User: The target is a HalOD1 output domain-containing protein from Halomicrobium.

Target sequence: MGDDTVVQRVIEALAEADGVDPLELDRPLYEAIETDALEALAEHDGEWALQFTVDGHVVAVDGGDEVTVEVA

Starting antibody Fv, numbered sequentially along each chain: VH: EVKLEESGGGLVQPGGSMKLSCVASGFVFKEYDMNWVRQSPEKGLEWVAEIENINENYGTHYAESVKGRFTISRDDSKSSVYLQMNNLRPEDTGIYYCTRFFAAILRYWGQGTLVTVSA VL: DIVLTQSPASLAVSLGQRATISCRASESVLDDGINYLNWFQQKPGQPPKLLIYSASNLNSGVPARFSGSGSGTDFSLNIHPMEEDDIAMYFCQQSLVYPYTFGGGTKLEIK

Here is the predicted structure of the unmutated complex.
């Protein structure tokens, strides 16, 4: 598992929003979305967008020239 | 990095017209609702209009004070949102911000463009 | 329309002390467990900057000395400890119903 993966970025963004240790968020994320599929999508060269909910937050992931993550 | 840049402001006489533009980058534009918010010393921050994303069939919403005079539109191929302002009044004077809406949050704002409606 | 009333209109706080700004909504902004109440900071010549969303969630990159609390109709923004960088206008804002509305603002200064 590489550093700066999209899954890691989602976990860190959720942790920042809630003020908790990122290590406590792995399981909630795996229960909300298929993380292997998200990683595969992040390697796609085309433009794409994905939105999902986890742990009371809405997560938006936008793909293209670079992948961006936003938590609300 | 999300960027929003407004343009088209300036001086206009009452009864006149003006069109504002906002160019966006750093996100998949068609998937997000876009809004105009204005600011004046007299009325503070005031939401003006919203245009919804492609998945909501580009629905529009307006503040009552501008309904019938202003039209919000977007061109997703240009990552741009517009505000056509007709029959302008002095109380429309202010700084107009383009903002991106997501999950009930106006998170990203442009620097604003000044509109002055004065004789 | 949901009217947001901020108090005080102006506040001076000594460095290192706590600043508390209140926002009262004329109708509840709570829906399905979420408070649709956000807080913005604005410095001269700049657009509003999001600090807190959904009453109490800290926006990315915002210092932990900012915090939000409240539910329904009564909300507070707290800044502790107060720093010079916090001199600004502060606005609450609701996104539950159209028209989206903003509070009248609170000017925060160093005493």
């Amino acid at each position: 598992m590489g550093d700066d993966t999209v899954v890691q970025r989602v976990i860190e963004a959720l942790a920042e929003a809630d003020g908790v240790d990122p290590l406590e968020l792995d399981r909630p994320l795996y229960e909300a979305i298929e993380t292997d599929a998200l990683e595969a999508l992040a390697e796609h060269d085309g433009e794409w967008a994905l939105q999902f909910t986890v742990d009371g937050h809405v997560v938006a992931v936008d793909g293209g020239d670079e992948v961006t993550v936003e938590v609300a | 990095e999300v960027k929003l840049e407004e343009s088209g402001g300036g001086l206009v006489q009452p009864g006149g017209s003006m069109k504002l533009s906002c160019v966006a980058s750093g996100f998949v534009f068609k998937e997000y609702d876009m809004n105009w918010v204005r600011q004046s010393p007299e009325k503070g921050l005031e939401w003006v209009a919203e245009i919804e994303n492609i998945n909501e069939n580009y629905g529009t919403h307006y503040a009552e004070s501008v309904k019938g005079r202003f039209t919000i539109s977007r061109d997703d191929s240009k990552s741009s949102v517009y505000l056509q302002m007709n029959n302008l009044r002095p109380e429309d004077t202010g700084i107009y911000y383009c903002t991106r809406f997501f999950a009930a949050i106006l998170r990203y704002w442009g620097q604003g463009t000044l509109v002055t409606v004065s004789a | 329309d949901i009217v947001l009333t901020q108090s005080p209109a102006s506040l001076a706080v000594s460095l290192g002390q706590r600043a508390t700004i209140s926002c009262r909504a004329s109708e509840s902004v709570l829906d399905d467990g979420i408070n649709y109440l956000n807080w913005f900071q604005q410095k001269p010549g700049q657009p509003p900057k999001l600090l807190i969303y959904s009453a109490s969630n800290l926006n990315s990159g915002v210092p932990a000395r900012f915090s939000g609390s409240g539910s329904g109709t009564d909300f507070s923004l707290n800044i502790h400890p107060m720093e010079e960088d916090d001199i600004a206008m502060y606005f609450c804002q609701q996104s539950l119903v159209y028209p989206y509305t903003f509070g009248g603002g609170t000017k925060l200064e160093i005493k």

Expert: All structures and effects on binding described here come from a structure prediction model, not from laboratory measurements.

User: What does heavy-chain Y32F do in the first trial?

Expert: It ranks worse than the starting design. Heavy-chain Tyr32, in CDR-H1, rests against target Asp62 and hydrogen-bonds to it. Phenylalanine keeps the ring but lacks the hydroxyl, and the variant has no reliable predicted pose. The hydroxyl probably matters as a donor to the carboxylate.

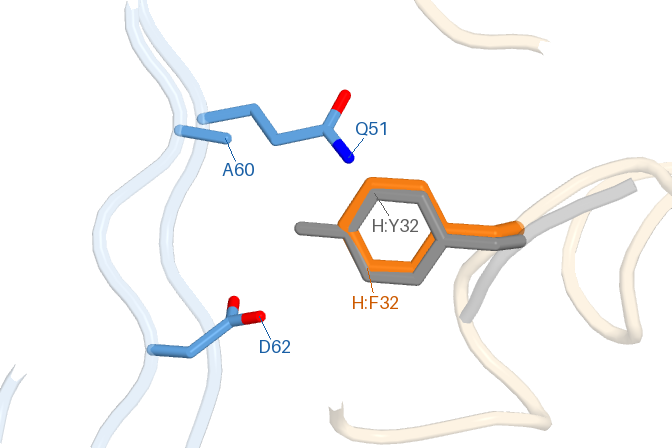
Heavy-chain Y32F is shown with the old side chain in gray, the new one in orange, and target Gln51, Ala60 and Asp62 in blue. In every panel, a dashed line is a polar contact in that particular model; the text follows the consensus of the predictions, so the two can differ.

User: What about heavy-chain F102V?

Expert: This variant is predicted to bind far more weakly. Heavy-chain Phe102, in CDR-H3, lies across target Gln51, Val58, Ala60 and Ala72, a mostly nonpolar strand surface. Valine is plausibly too short to cover it, though the new complex is too uncertain to show this.

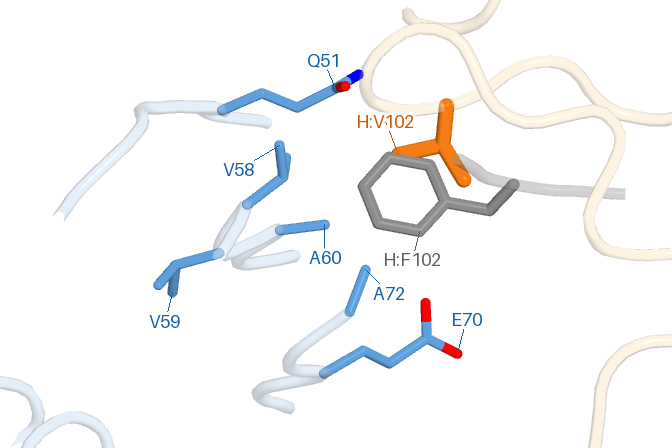
Heavy-chain F102V is shown with target Gln51, Val58, Ala60 and Ala72.

User: How does heavy-chain Y108V + light-chain N57L fare?

Expert: The calculation strongly disfavors it. Heavy-chain Tyr108, in CDR-H3, only grazes target Glu70, while light-chain Asn57, in CDR-L2, brushes target Ala17, Asp18 and His57. With both made aliphatic, no dependable pose emerges. Such marginal contacts do not explain so large a loss.

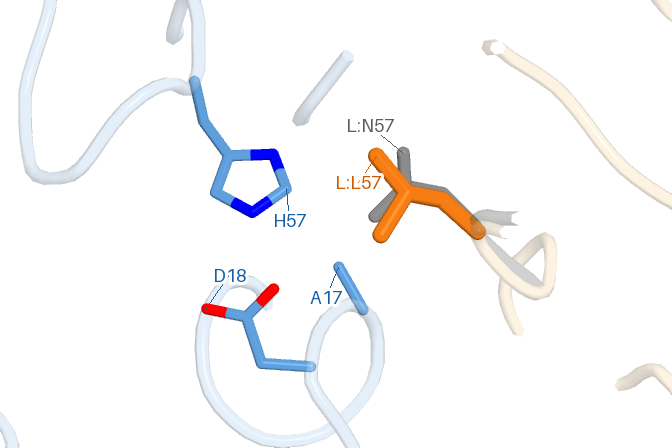
Light-chain N57L is laid onto the earlier design's pose beside target Ala17, Asp18 and His57.

User: And heavy-chain V28A + light-chain N57Y?

Expert: The pair is expected to hurt. Heavy-chain Val28, in CDR-H1, nestles against target Glu47, Ala49 and Asp62. Alanine keeps the backbone hydrogen bond to Asp62 but gives up that packing. Light-chain Tyr57 gains contact with target His57, so the lost packing may outweigh the new, although neither substitution is tested alone.

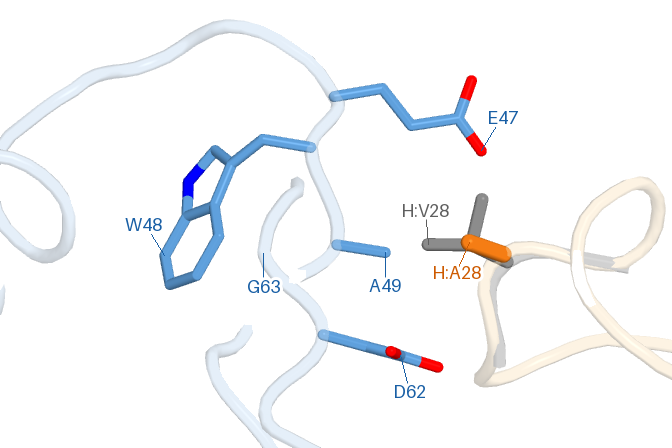
Heavy-chain V28A is shown near target Glu47, Ala49 and Asp62.

User: What happens with heavy-chain Y32S + heavy-chain Y108R?

Expert: It ranks far worse. Serine removes the ring that meets target Asp62 and probably cannot place its hydroxyl as far out, while arginine replaces a tyrosine at the fringe of target Glu70. The antibody cannot be placed with confidence, so any new charge pairing is unknown.

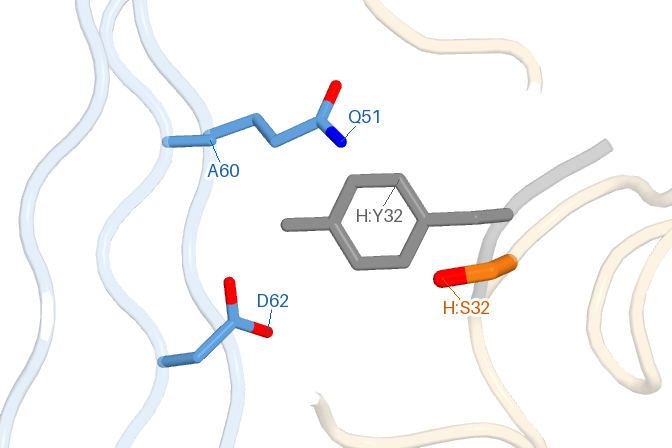
Heavy-chain Y32S appears with target Gln51, Ala60 and Asp62.

User: What about heavy-chain F102K + light-chain N57A?

Expert: This is expected to reduce affinity sharply, leaving the start as the best design so far. Lysine puts a charge where heavy-chain Phe102 covers target Val58, Ala60 and Ala72, and alanine trims the light-chain side chain near target His57. No trustworthy pose results. Losing the ring is the likelier cause, given the outcome of F102V.

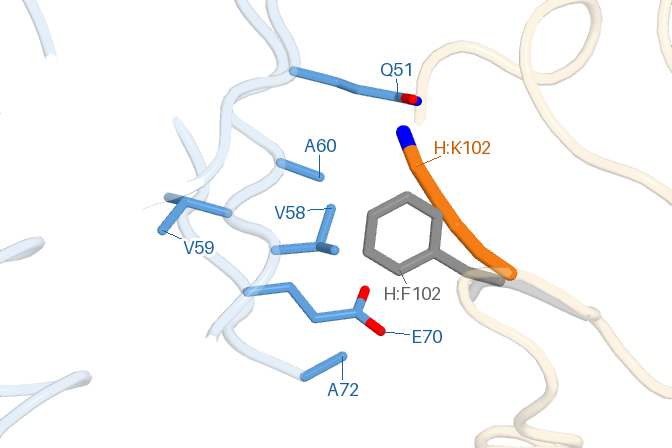
Heavy-chain F102K is overlaid on the earlier design's pose with target Gln51, Val58, Ala60 and Ala72.

User: How does heavy-chain F101E + light-chain N57R do?

Expert: It ranks better and becomes the best design so far. Where asparagine only skims the surface, light-chain Arg57 lies against target His57 and hydrogen-bonds to the backbone of target Gly56 and Ala72. Its length and donor groups suit reaching backbone carbonyls. Heavy-chain position 101, in CDR-H3, has no persistent target contact before or after. Arginine offers the visible explanation, but glutamate may contribute indirectly.

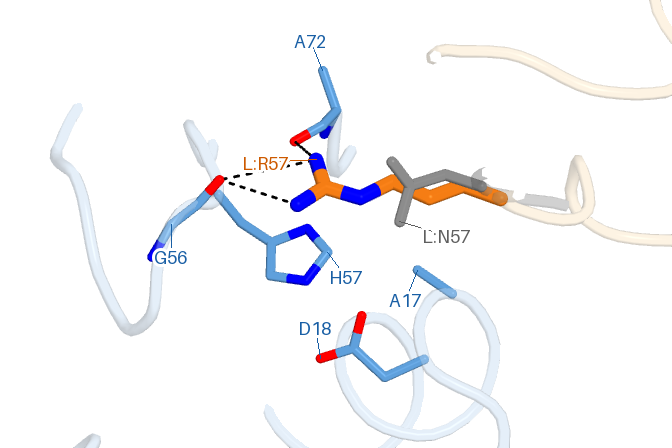
Light-chain N57R is shown among target Asp18, Gly56, His57 and Ala72.

User: What does light-chain L58M do on that background?

Expert: It is expected to help, and it is carried forward. Light-chain Leu58, in CDR-L2, has only glancing contact with Glu16 and Ala17 on a target helix. With methionine, the light-chain backbone hydrogen-bonds to the backbone of Ala17. The side chain does not make that bond, so its unbranched, flexible shape may instead let the loop settle closer.

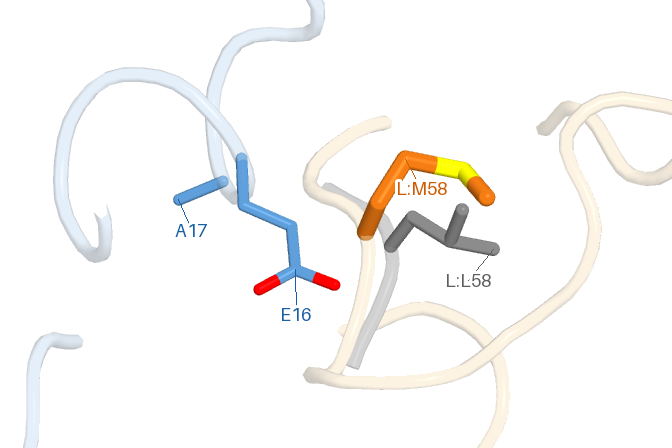
Light-chain L58M is shown beside target Glu16 and Ala17.

User: And heavy-chain F27H + heavy-chain Y32D?

Expert: Predicted binding is much weaker than for the best design so far. Heavy-chain Phe27, in CDR-H1, hardly meets target Asp62, whereas heavy-chain Tyr32 bonds to it. The variant's pose is unresolved, but aspartate would replace that donor with a negative charge that may repel Asp62.

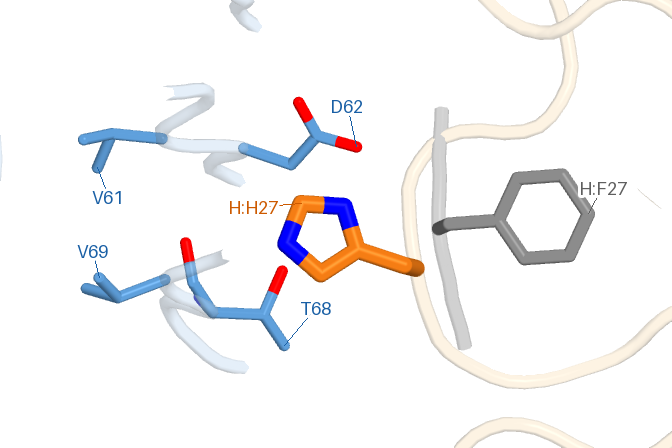
Heavy-chain F27H is laid onto the earlier design's pose near target Val61, Asp62, Thr68 and Val69.

User: What comes of heavy-chain Y32W + heavy-chain R107K?

Expert: The pair ranks far worse. Heavy-chain Arg107, in CDR-H3, lies along target Glu70, forms a salt bridge with it and hydrogen-bonds to the backbone of target Val71. Lysine keeps the charge but lacks arginine's broad array of donors, and tryptophan offers target Asp62 a bulkier ring with no hydroxyl. Either could be responsible, and there is no credible pose to inspect.

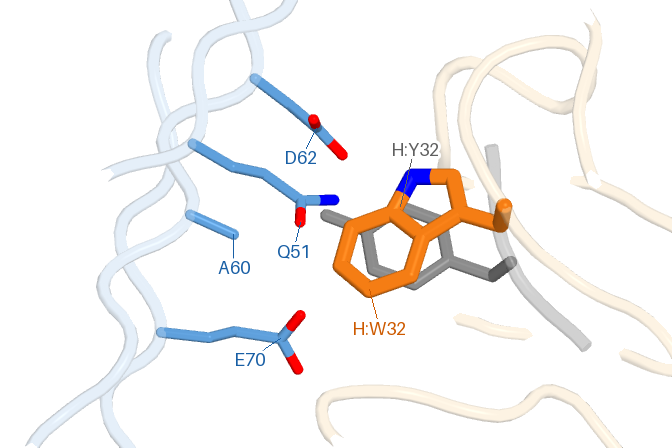
Heavy-chain Y32W is drawn with target Gln51, Ala60, Asp62 and Glu70.

User: How about heavy-chain R107S + light-chain Y53H?

Expert: This is expected to hurt badly. In the best design so far, light-chain Tyr53, a framework residue, sits against target Ala72 and joins heavy-chain Arg107 in bonding to the backbone of target Val71. Serine cannot form the salt bridge to target Glu70, and histidine has less reach than tyrosine. Both may loosen the hold on this strand, though the variant's placement is uncertain.

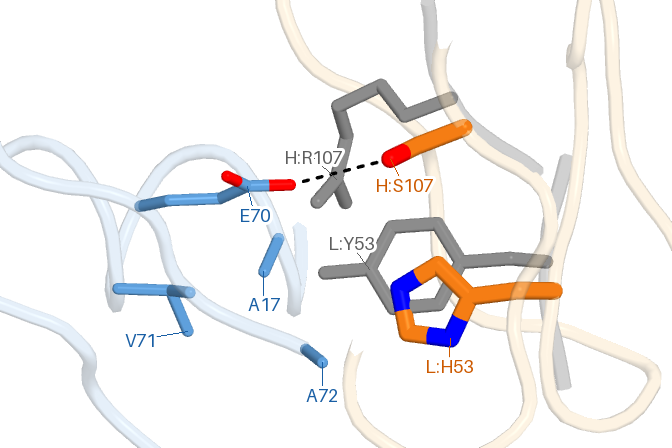
Light-chain Y53H and heavy-chain R107S are shown with target Glu70, Val71 and Ala72.

User: What does heavy-chain V28F + heavy-chain F102Y do?

Expert: It is heavily disfavored by the calculation. Phenylalanine may crowd the spot where valine fits against target Glu47, Ala49 and Asp62. Tyrosine adds a hydroxyl to a ring that covers the nonpolar patch and now also meets target Glu70, and burying that group could be costly. No convincing pose emerges, and the effects cannot be separated.

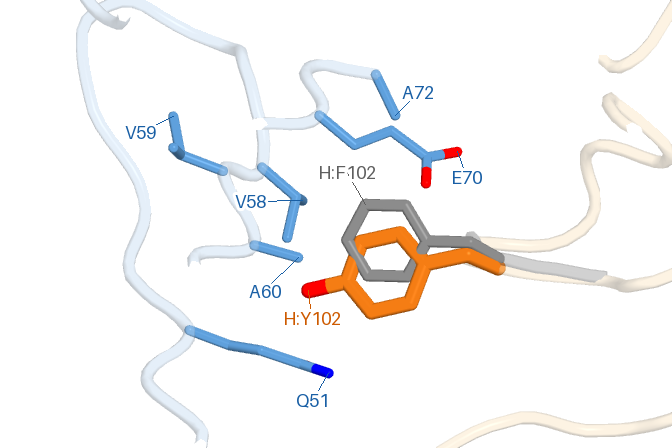
Heavy-chain F102Y is overlaid on the earlier design's pose with target Val58, Ala60, Glu70 and Ala72.

User: What about heavy-chain Y32T?

Expert: It is predicted to bind far more weakly. Unlike tyrosine at target Asp62, threonine makes no lasting target contact. Heavy-chain Val28 also loses its packing against target Glu47 and Ala49 and its backbone bond to Asp62, while heavy-chain Phe102 gains contact with target Val71. This suggests that the tyrosine helps seat the surrounding CDR-H1 loop.

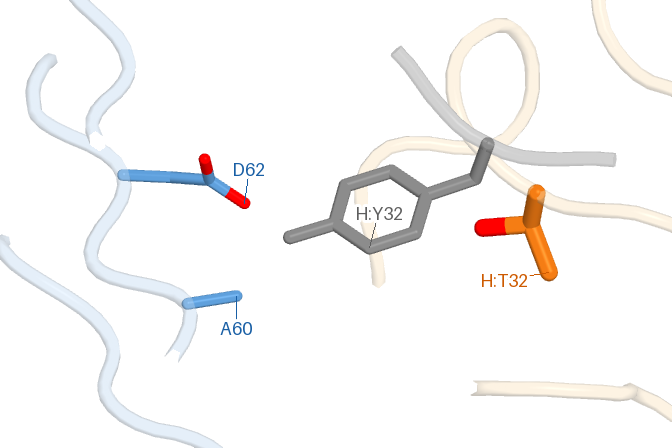
Heavy-chain Y32T is shown next to target Ala60 and Asp62.

User: And heavy-chain Y32G + light-chain N59F?

Expert: A large drop in affinity is expected. Glycine removes the side chain that engages target Asp62, and phenylalanine replaces a CDR-L2 asparagine in faint contact with target Glu16. The new arrangement is unclear, but the other trials at heavy-chain position 32 suggest that losing tyrosine could be enough.

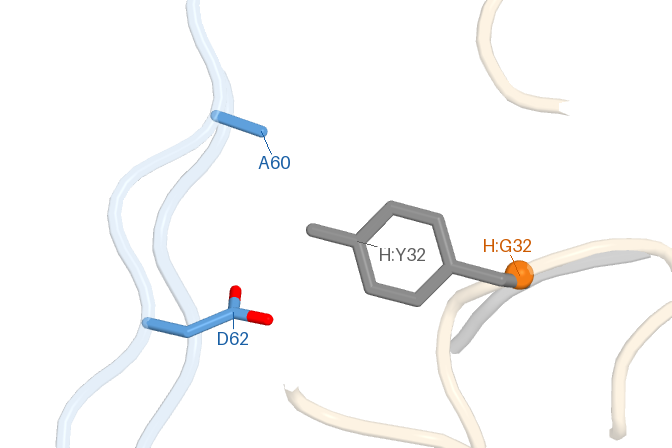
Heavy-chain Y32G is laid onto the earlier design's pose beside target Ala60 and Asp62.

User: How does heavy-chain F27H + heavy-chain R107H fare?

Expert: It ranks far worse. Heavy-chain His27 only brushes target Asp62, as phenylalanine does. Heavy-chain His107 still lies against target Glu70 and hydrogen-bonds to it, but the salt bridge and the bond to the backbone of target Val71 are gone. Histidine is shorter than arginine and mostly neutral, which plausibly accounts for the loss.

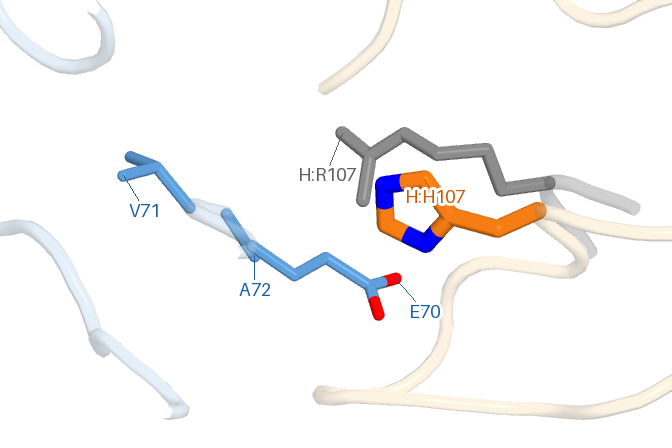
Heavy-chain R107H appears with target Glu70, Val71 and Ala72.

User: What happens with heavy-chain E31M + heavy-chain D33S?

Expert: The calculation favors it, and both CDR-H1 substitutions are kept. Heavy-chain Met31 rests against target Ala49, as glutamate does, and position 33 has no consistent target contact in either form. Methionine may suit the alanine better, and removing negative charge may ease the approach to this acidic target, but the contacts do not settle the cause.

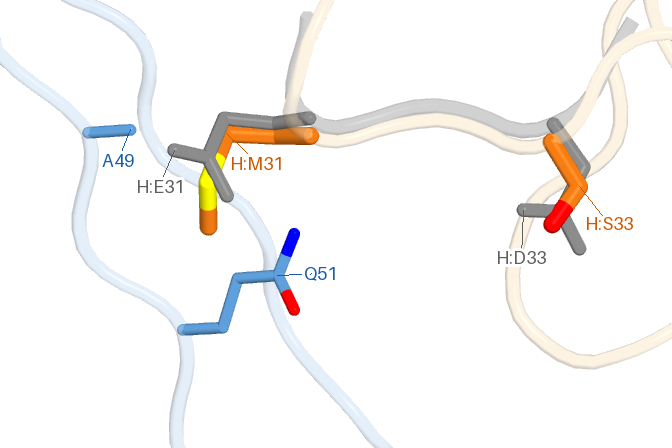
Heavy-chain E31M and D33S are shown with target Ala49 and Gln51.

User: Which design is best overall?

Expert: It carries heavy-chain E31M + D33S + F101E and light-chain N57R + L58M. It ranks far better than the start, with moderate confidence in its predicted interface, where light-chain Arg57 also forms a salt bridge with target Asp18.

Its sequence: VH: EVKLEESGGGLVQPGGSMKLSCVASGFVFKMYSMNWVRQSPEKGLEWVAEIENINENYGTHYAESVKGRFTISRDDSKSSVYLQMNNLRPEDTGIYYCTREFAAILRYWGQGTLVTVSA VL: DIVLTQSPASLAVSLGQRATISCRASESVLDDGINYLNWFQQKPGQPPKLLIYSASRMNSGVPARFSGSGSGTDFSLNIHPMEEDDIAMYFCQQSLVYPYTFGGGTKLEIK

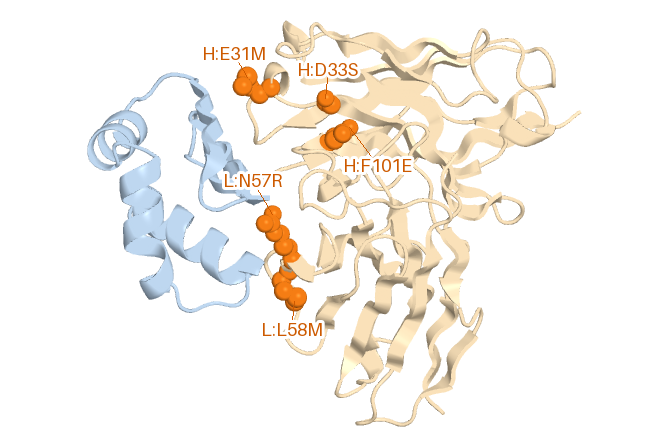
The whole final complex shows the target in pale blue and the binder in pale orange, with side chains that differ from the start as orange spheres.

User: What does this target want from a binder?

Expert: The predictions favor an aromatic ring on the target's nonpolar strand surface, with hydrogen-bond donors and positive charges for the acids around it. On the heavy chain, Phe102 covers target Val58, Ala60 and Ala72, joined by Ile105 at Ala72. Heavy-chain Tyr32 supplies a ring and hydroxyl for target Asp62, compact Val28 and nonpolar Met31 meet target Ala49, and Arg100 and Arg107 pair with target Glu70.

On the light chain, the favored arrangement has Tyr53 bonding to the backbone of target Val71, and a long, positive Arg57 reaching target Asp18, Gly56 and Ala72. Light-chain Met58, Ser60 and Gly61 hydrogen-bond to the target helix at Glu16 and Ala17, largely through their backbone.

The calculations most clearly argue against replacing heavy-chain Tyr32 or shrinking heavy-chain Phe102. Replacing heavy-chain Arg107, resizing heavy-chain Val28 and adding polarity at heavy-chain position 102 also look unfavorable, though that evidence comes only from paired substitutions.